Scientist: The target is an RNA-binding S4 domain-containing protein from a Rhodobiaceae bacterium, and the site spans several strands and nearby loops. Its sequence is: MLTTTDALAETISAQRVDLWLWHARFAPTRTRASAFVREGRVRINKVKAKRASALVRIGDVITFASPRDVRVIRVEAISDRRLGAPAAAELYTEVGESIPQHN

The starting antibody Fv, numbered sequentially along each chain, is: VH: QVQLVQSGAEVKKPGSSVKVSCKASGYTDDFDLINWVRQAPGQGLEWMGRVLALFGLTDYAEKFKKRVTITADKSTSTAYMELSSLRSEDTAVYYCARGDIVDGSSEYWGQGTLVTVSS VL: EIVLTQSPDFQSVTPKEKVTITCSANSAVSNIYWYQQKPDQSPKLWVHGTSNLASGVPSRFSGSGSGTDFTLTINSLEAEDAATYYCHHRFSSPPTFGGGTKVEIK

The two are predicted to dock like this:
Amino acid sequence: MLTTTDALAETISAQRVDLWLWHARFAPTRTRASAFVREGRVRINKVKAKRASALVRIGDVITFASPRDVRVIRVEAISDRRLGAPAAAELYTEVGESIPQHN
Amino acid sequence: QVQLVQSGAEVKKPGSSVKVSCKASGYTDDFDLINWVRQAPGQGLEWMGRVLALFGLTDYAEKFKKRVTITADKSTSTAYMELSSLRSEDTAVYYCARGDIVDGSSEYWGQGTLVTVSS
Amino acid sequence: EIVLTQSPDFQSVTPKEKVTITCSANSAVSNIYWYQQKPDQSPKLWVHGTSNLASGVPSRFSGSGSGTDFTLTINSLEAEDAATYYCHHRFSSPPTFGGGTKVEIK
């Protein structure tokens, strides 16, 4: 059952950006992830995401600006659920310029 | 196309402050990073800090952290760099550069602002 | 902080000859950027992402390398290429520049 679920996650070709951000732990809730997208704080492949339902695929580059930092990441995998921190970090790689959290 | 125009040259006394402006004309992106880089006479390029236009998130070089303030005003498409407690070694040309945060494939530089610090 | 060391500091080169500029990092970086600067001018982005020429850069320029060792090459020097070249990284904070390489026409 878990194996079947994990295999299905590996076959997912696209996922809503709000779900992906929540699953990868860029936001504490899906509602917060959706709000960040609607506030114009998320870009996919350099294009501002206008709707929280905008799709991301493996290989896409997401720019995510939060109140504390800005991250530029490439999608490496899509999960069907919110992961714990170590596993969530495997969903992406850091690319581009990022402003690290200093405080 | 974007053009960056910086404020004019300034002559300052030691201990004072300078504030250099960098105004963009043309289309700008609020995900752009605005970097400040200086160049002392006959020397290389030295990174000072940057600001994300979207909401003013900053990152400063440790050397300047206590003396530099970098801001952006989205309503006027203008970034500012203020350097306080000036010393003679702060004599340099100060540049702003505005570029894409993802890969830097599109990047624009201001013309530079000479700041001379002398007693 | 990542230190970028350029070599040589200075080259005087006969027109049409090959120019090679090296940039060595004290720890690995994912990418290097190259800038061209002429006297009394702002720096210009010349190469981004290690090997991608910026818009308008002639094809006689090329960038290469990985890890800690990177090069900028001019395969046949033209008079207009006389300038100072800087390597730059921004993979981690702080971004830094190499010390520069001045290229002159002999």
């Amino acid at each position: 059952m878990l194996t079947t679920t994990d295999a299905l996650a590996e076959t997912i070709s696209a996922q809503r950006v709000d779900l992906w951000l929540w699953h990868a732990r860029f936001a504490p809730t899906r509602t917060r992830a959706s709000a960040f997208v609607r506030e114009g704080r998320v870009r996919i492949n350099k294009v501002k995401a206008k709707r929280a339902s905008a799709l991301v695929r493996i290989g896409d580059v997401i720019t995510f600006a939060s109140p504390r930092d800005v991250r530029v990441i490439r999608v490496e995998a899509i999960s069907d659920r919110r992961l714990g921190a170590p596993a969530a970090a495997e969903l992406y790689t850091e690319v581009g310029e990022s402003i690290p959290q200093h405080n | 196309q974007v053009q960056l125009v910086q404020s004019g040259a300034e002559v300052k006394k030691p201990g004072s402050s300078v504030k250099v402006s960098c105004k963009a004309s043309g289309y700008t992106d609020d995900f752009d990073l605005i970097n400040w880089v200086r160049q002392a006479p006959g020397q290389g390029l030295e990174w000072m800090g940057r600001v994300l236009a979207l909401f003013g998130l900053t990152d400063y070089a440790e050397k300047f952290k206590k003396r530099v303030t970098i801001t952006a005003d989205k309503s006027t498409s203008t970034a500012y760099m203020e350097l306080s407690s000036l010393r003679s070694e702060d004599t340099a040309v100060y540049y702003c550069a505005r570029g894409d945060i993802v890969d830097g494939s599109s990047e624009y530089w201001g013309q530079g602002t000479l700041v001379t610090v002398s007693s | 902080e990542i230190v970028l060391t350029q070599s040589p500091d200075f080259q005087s080169v006969t027109p049409k000859e090959k120019v090679t500029i090296t940039c060595s990092a004290n720890s690995a970086v994912s990418n290097i950027y190259w800038y061209q600067q002429k006297p009394d001018q702002s720096p210009k982005l010349w190469v981004h992402g290690t090997s991608n020429l910026a818009s308008g850069v002639p094809s006689r320029f090329s960038g290469s390398g990985s890890g800690t060792d990177f090069t900028l090459t001019i395969n046949s020097l033209e008079a207009e290429d006389a300038a100072t070249y800087y390597c730059h990284h921004r993979f981690s904070s702080p971004p830094t520049f190499g010390g520069g390489t001045k290229v002159e026409i002999k």

Colleague: All structures here are computed, and each edit's effect is inferred from those predictions rather than measured.

Scientist: Heavy-chain Phe55 rests against target Arg41, Ala65, Ser66 and Pro67. Assume F55K were introduced. Is binding predicted to drop?

Colleague: Yes, it's predicted to drop. Lysine hydrogen-bonds to the target's Ser66 backbone, but lost ring packing and repulsion from Arg41 probably outweigh that.

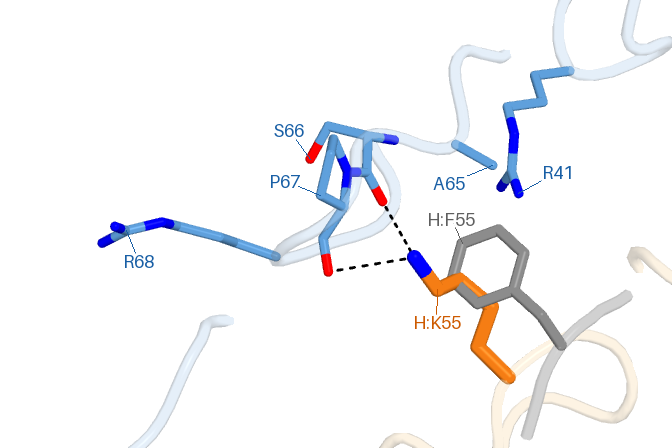
Heavy-chain F55K near target Arg41 and Ser66, with the old side chain gray, the new orange and target residues blue. Throughout, dashed lines are the polar contacts of just the one model drawn; the text counts only contacts that most of the models share.

Scientist: Heavy-chain Phe31 covers target Arg41, Val42, Arg43, Thr63 and Ala65, while heavy-chain Thr58 grazes Ile99 and His102. Light-chain Arg90 pairs with target Glu97. With heavy-chain F31I+T58H + light-chain R90N, do we lose predicted affinity?

Colleague: Yes, it falls sharply, and no reliable complex emerges. Losing the ring or the salt bridge could each be responsible.

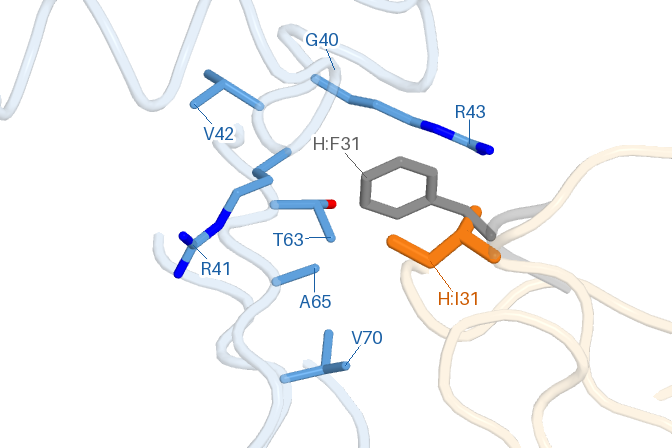
Heavy-chain F31I with target Arg41, Arg43 and Thr63.

Scientist: Heavy-chain Asp29 forms a salt bridge with target Arg43, and heavy-chain Leu57 touches Arg68, Asp69 and Ile99. Does D29S+L57V impair modelled binding?

Colleague: No, it improves it, making this the current lead. Ser29 has no steady contact, and Val57 meets target Ile99 and Gln101. The binder shifts, bringing heavy-chain Leu52 onto Ile99 and Leu54 onto Arg43. That repacking may help, though neither edit can take sole credit.

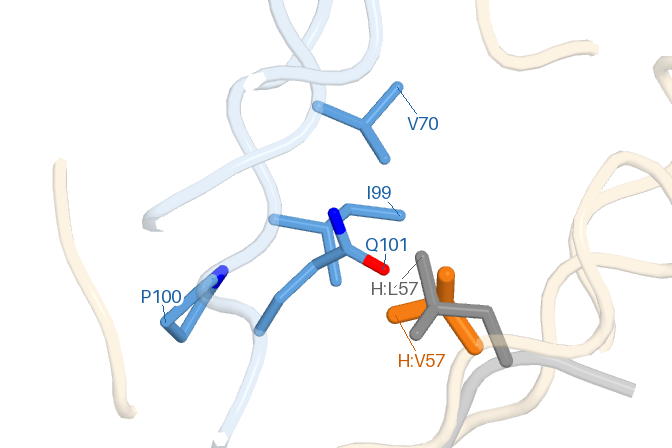
Heavy-chain L57V with target Ile99 and Gln101.

Scientist: Heavy-chain Arg50 pairs with target Glu97, and heavy-chain Phe55 now covers Arg41, Arg43, Ala65 and Val70. Light-chain Ser93 touches target Pro100. Does heavy-chain R50L+F55E + light-chain S93E make a weaker predicted binder?

Colleague: Yes, much weaker, with no dependable placement. Stripping out both a charge pair and an aromatic ring plausibly explains it.

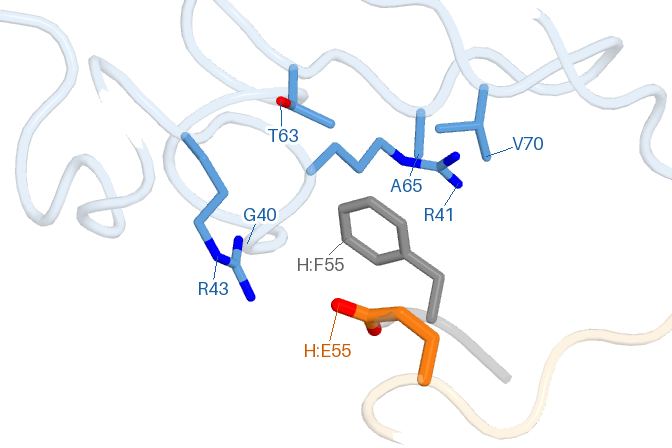
Heavy-chain F55E with target Arg41, Arg43 and Val70.

Scientist: Consider heavy-chain L33N+F55Q+I101H. Besides Phe55's patch, Leu33 touches target Ile99, and Ile101 contacts Val72, Ile99 and the Glu97 backbone. Is affinity likely to rise or fall?

Colleague: It's predicted to fall steeply, and the pose becomes uncertain. Three hydrophobic side chains turn polar, which probably suits these greasy surfaces poorly.

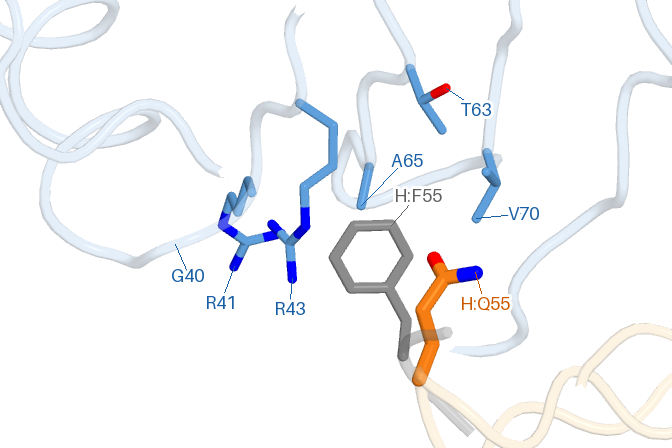
Heavy-chain F55Q with target Arg41, Ala65 and Val70.

Scientist: Heavy-chain Leu33 and Val57 both lean on target Ile99. Assuming L33V+V57T, is binding predicted to drop?

Colleague: Yes, greatly. Val33 still reaches Ile99, but Thr57 only brushes it and Pro67, casting suspicion on the threonine.

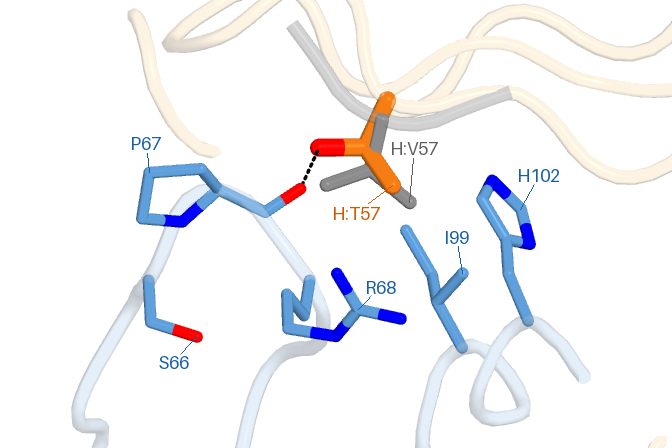
Heavy-chain V57T with target Pro67 and Ile99.

Scientist: In the heavy chain, Phe31 now contacts target Arg43, Lys46 and Thr63, Leu52 contacts Ile99, and Val102 contacts Lys46 and Val72. If we make F31L+L52N+V102N, do we lose predicted affinity?

Colleague: Yes, a great deal, leaving no trustworthy pose. Reduced nonpolar packing is a likely cause, but the edits can't be separated.

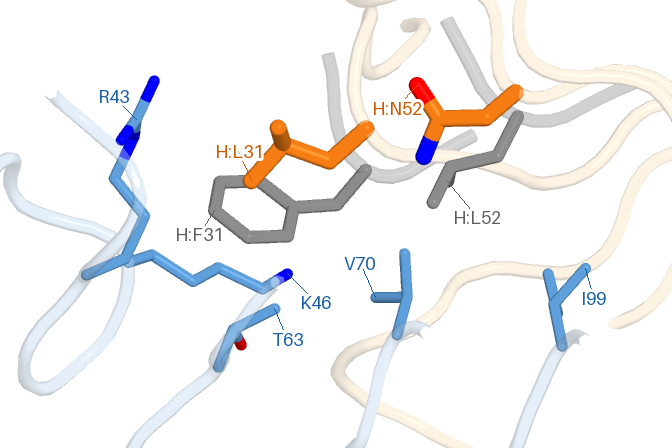
Heavy-chain F31L+L52N with target Arg43, Lys46, Thr63 and Ile99.

Scientist: Heavy-chain Val57 sits against target Ile99 and Gln101. Does V57T alone impair modelled binding?

Colleague: Yes, severely. The binder shifts, Thr57 moves to target Pro67 and His102, and heavy-chain Arg50 loses its salt bridge. Threonine resembles valine in shape, so its hydroxyl seems to be the problem.

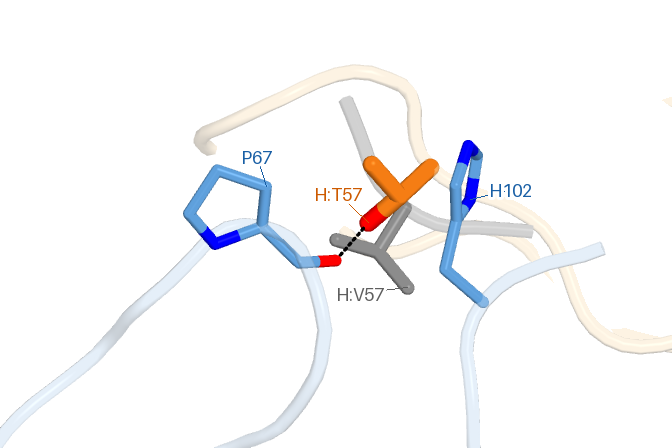
Heavy-chain V57T with target Pro67 and His102.

Scientist: Heavy-chain Phe31 lies on target Arg43, Lys46 and Thr63, and heavy-chain Arg50 pairs with Glu97. Does F31Y+R50K weaken predicted binding?

Colleague: Yes, it's weaker. Tyr31 keeps its contacts and adds a hydrogen bond to target Thr63, while Lys50 keeps the salt bridge. Light-chain Arg90 loses its own, but the contacts don't clearly explain the decline.

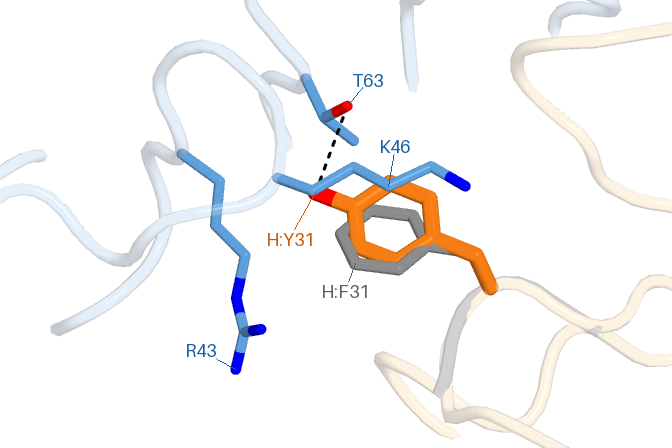
Heavy-chain F31Y with target Arg43, Lys46 and Thr63.

Scientist: Assess heavy-chain R50S alone, replacing that partner of target Glu97. Is affinity likely to rise or fall?

Colleague: A large loss is predicted. Ser50 makes no lasting contact, and target Glu97 also loses its bonds to light-chain Arg90 and the heavy-chain Ile101 backbone. Arg50 apparently helps anchor that target loop.

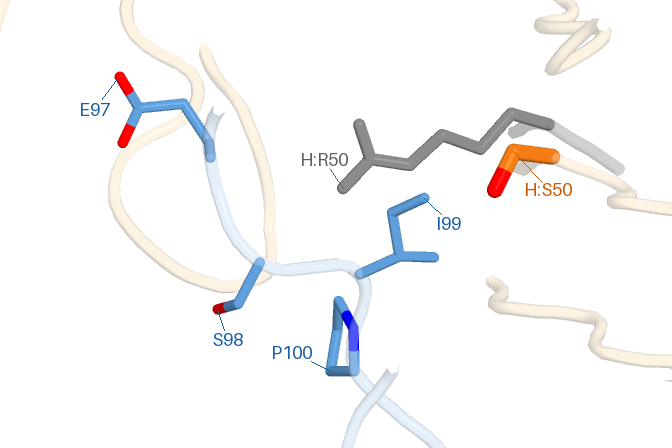
Heavy-chain R50S with target Glu97 and Ile99.

Scientist: Heavy-chain Gly99, in CDR-H3, has no steady target contact. Assume G99R were introduced. Is binding predicted to drop?

Colleague: No, it's predicted to rise, and this becomes the current lead. Arg99 packs against target Glu97 and forms a salt bridge, while light-chain Arg90 gives up its own. Supplying both packing and charge where glycine offered neither probably explains the gain.

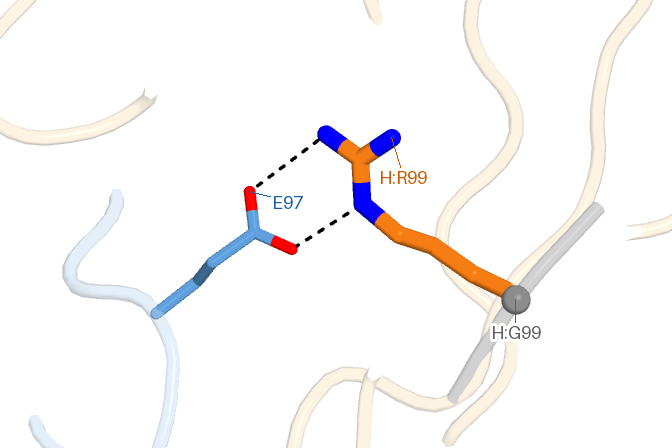
Heavy-chain G99R with target Glu97.

Scientist: Heavy-chain Gly56 and light-chain Ser30 and Pro95 lack steady target contacts. With heavy-chain G56D + light-chain S30R+P95L, do we lose predicted affinity?

Colleague: No, we gain it, so all three join the current lead. Arg30 lies against target Glu94 and hydrogen-bonds to the Gly96 backbone. Asp56 stays uninvolved, and Leu95 just skims target Glu97. Arginine's reach toward this acidic stretch may matter most, but it isn't isolated.

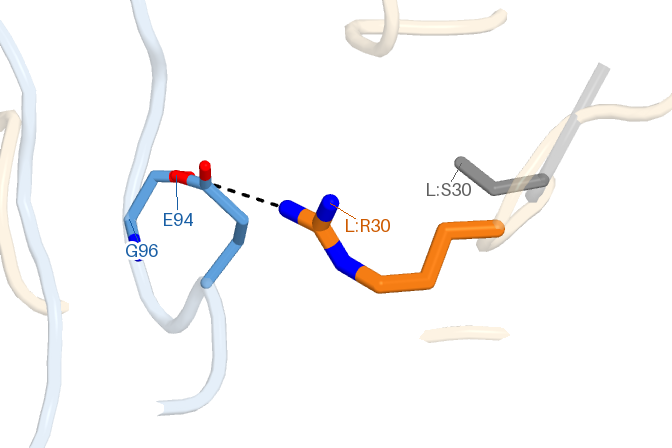
Light-chain S30R with target Glu94 and Gly96.

Scientist: Heavy-chain Phe31 covers target Arg43, Lys46 and Thr63, heavy-chain Arg50 now holds Glu97, Ser98 and Ile99, and heavy-chain Asp100 pairs with Lys46. Does F31L+R50G+D100Y impair modelled binding?

Colleague: Yes, drastically, with no convincing pose. Two salt-bridging residues go, and the serine variant suggests losing Arg50 could suffice.

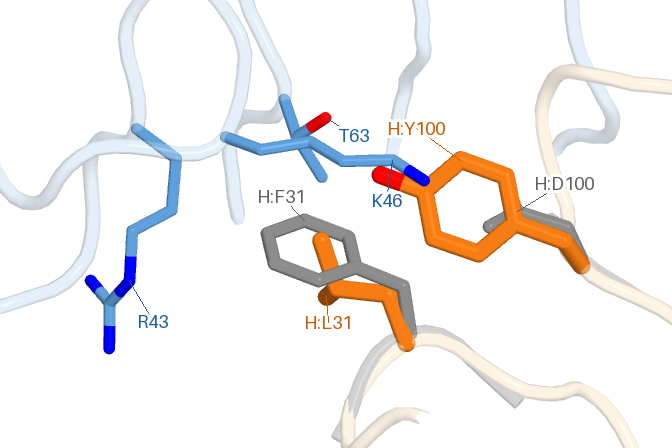
Heavy-chain F31L+D100Y with target Arg43, Lys46 and Thr63.

Scientist: Heavy-chain Val57 now touches target Val70, Ile99 and Gln101, and heavy-chain Arg99 pairs with Glu97. Does V57A+R99Y make a weaker predicted binder?

Colleague: Yes, weaker. Ala57 scarcely reaches its neighbours, Tyr99 offers Glu97 a hydrogen bond without the charge, and heavy-chain Ile101 loses hold of Glu97. Either edit could contribute.

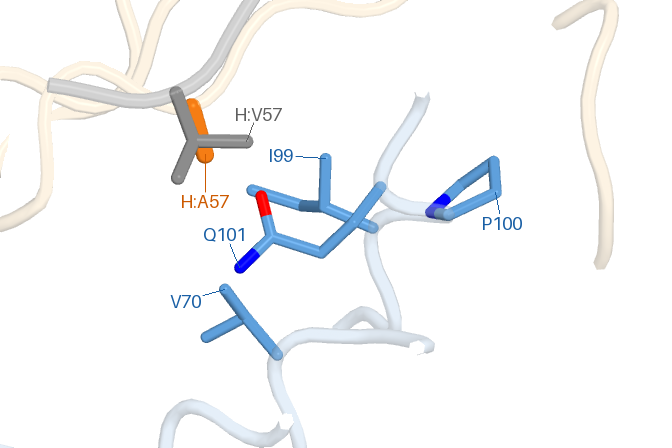
Heavy-chain V57A with target Val70, Ile99 and Gln101.

Scientist: Heavy-chain Val102 nestles against target Lys46 and Val72. Is V102N likely to gain or lose affinity?

Colleague: It's predicted to lose heavily. Asn102 hydrogen-bonds to target Thr63 but leaves Val72, and heavy-chain Arg50 lets go of Glu97. The new polar bond apparently can't replace hydrophobic packing.

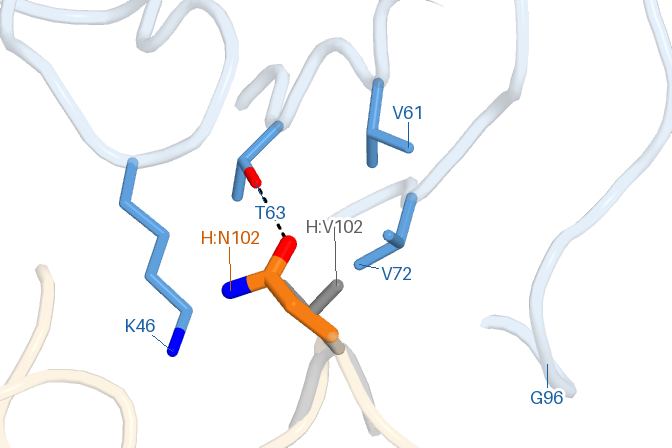
Heavy-chain V102N with target Lys46, Thr63 and Val72.

Scientist: Which design is best overall?

Colleague: The one carrying heavy-chain D29S+G56D+L57V+G99R + light-chain S30R+P95L, predicted to bind far better than the start, with a confidently modelled interface: VH: QVQLVQSGAEVKKPGSSVKVSCKASGYTSDFDLINWVRQAPGQGLEWMGRVLALFDVTDYAEKFKKRVTITADKSTSTAYMELSSLRSEDTAVYYCARRDIVDGSSEYWGQGTLVTVSS VL: EIVLTQSPDFQSVTPKEKVTITCSANSAVRNIYWYQQKPDQSPKLWVHGTSNLASGVPSRFSGSGSGTDFTLTINSLEAEDAATYYCHHRFSSPLTFGGGTKVEIK

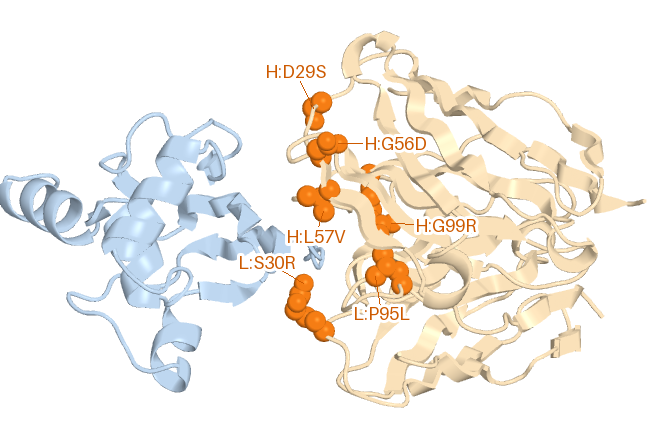
The final complex, target pale blue and binder pale orange, with changed side chains as orange spheres.

Scientist: What does this target want from a binder?

Colleague: The predictions favor arginines at heavy-chain 50 and 99 facing target Glu97, and probably at light-chain 30 near Glu94. Heavy-chain Asp100 complements target Lys46. They also favor nonpolar packing: heavy-chain Phe31 and Phe55 over the target's Arg41-to-Lys46 region, and heavy-chain Leu52, Val57, Ile101 and Val102 against target Val70, Val72 and Ile99.

They disfavor lysine at heavy-chain 55, cutting heavy-chain Arg50 short, and polar replacements at heavy-chain 57 or 102, even ones of similar size.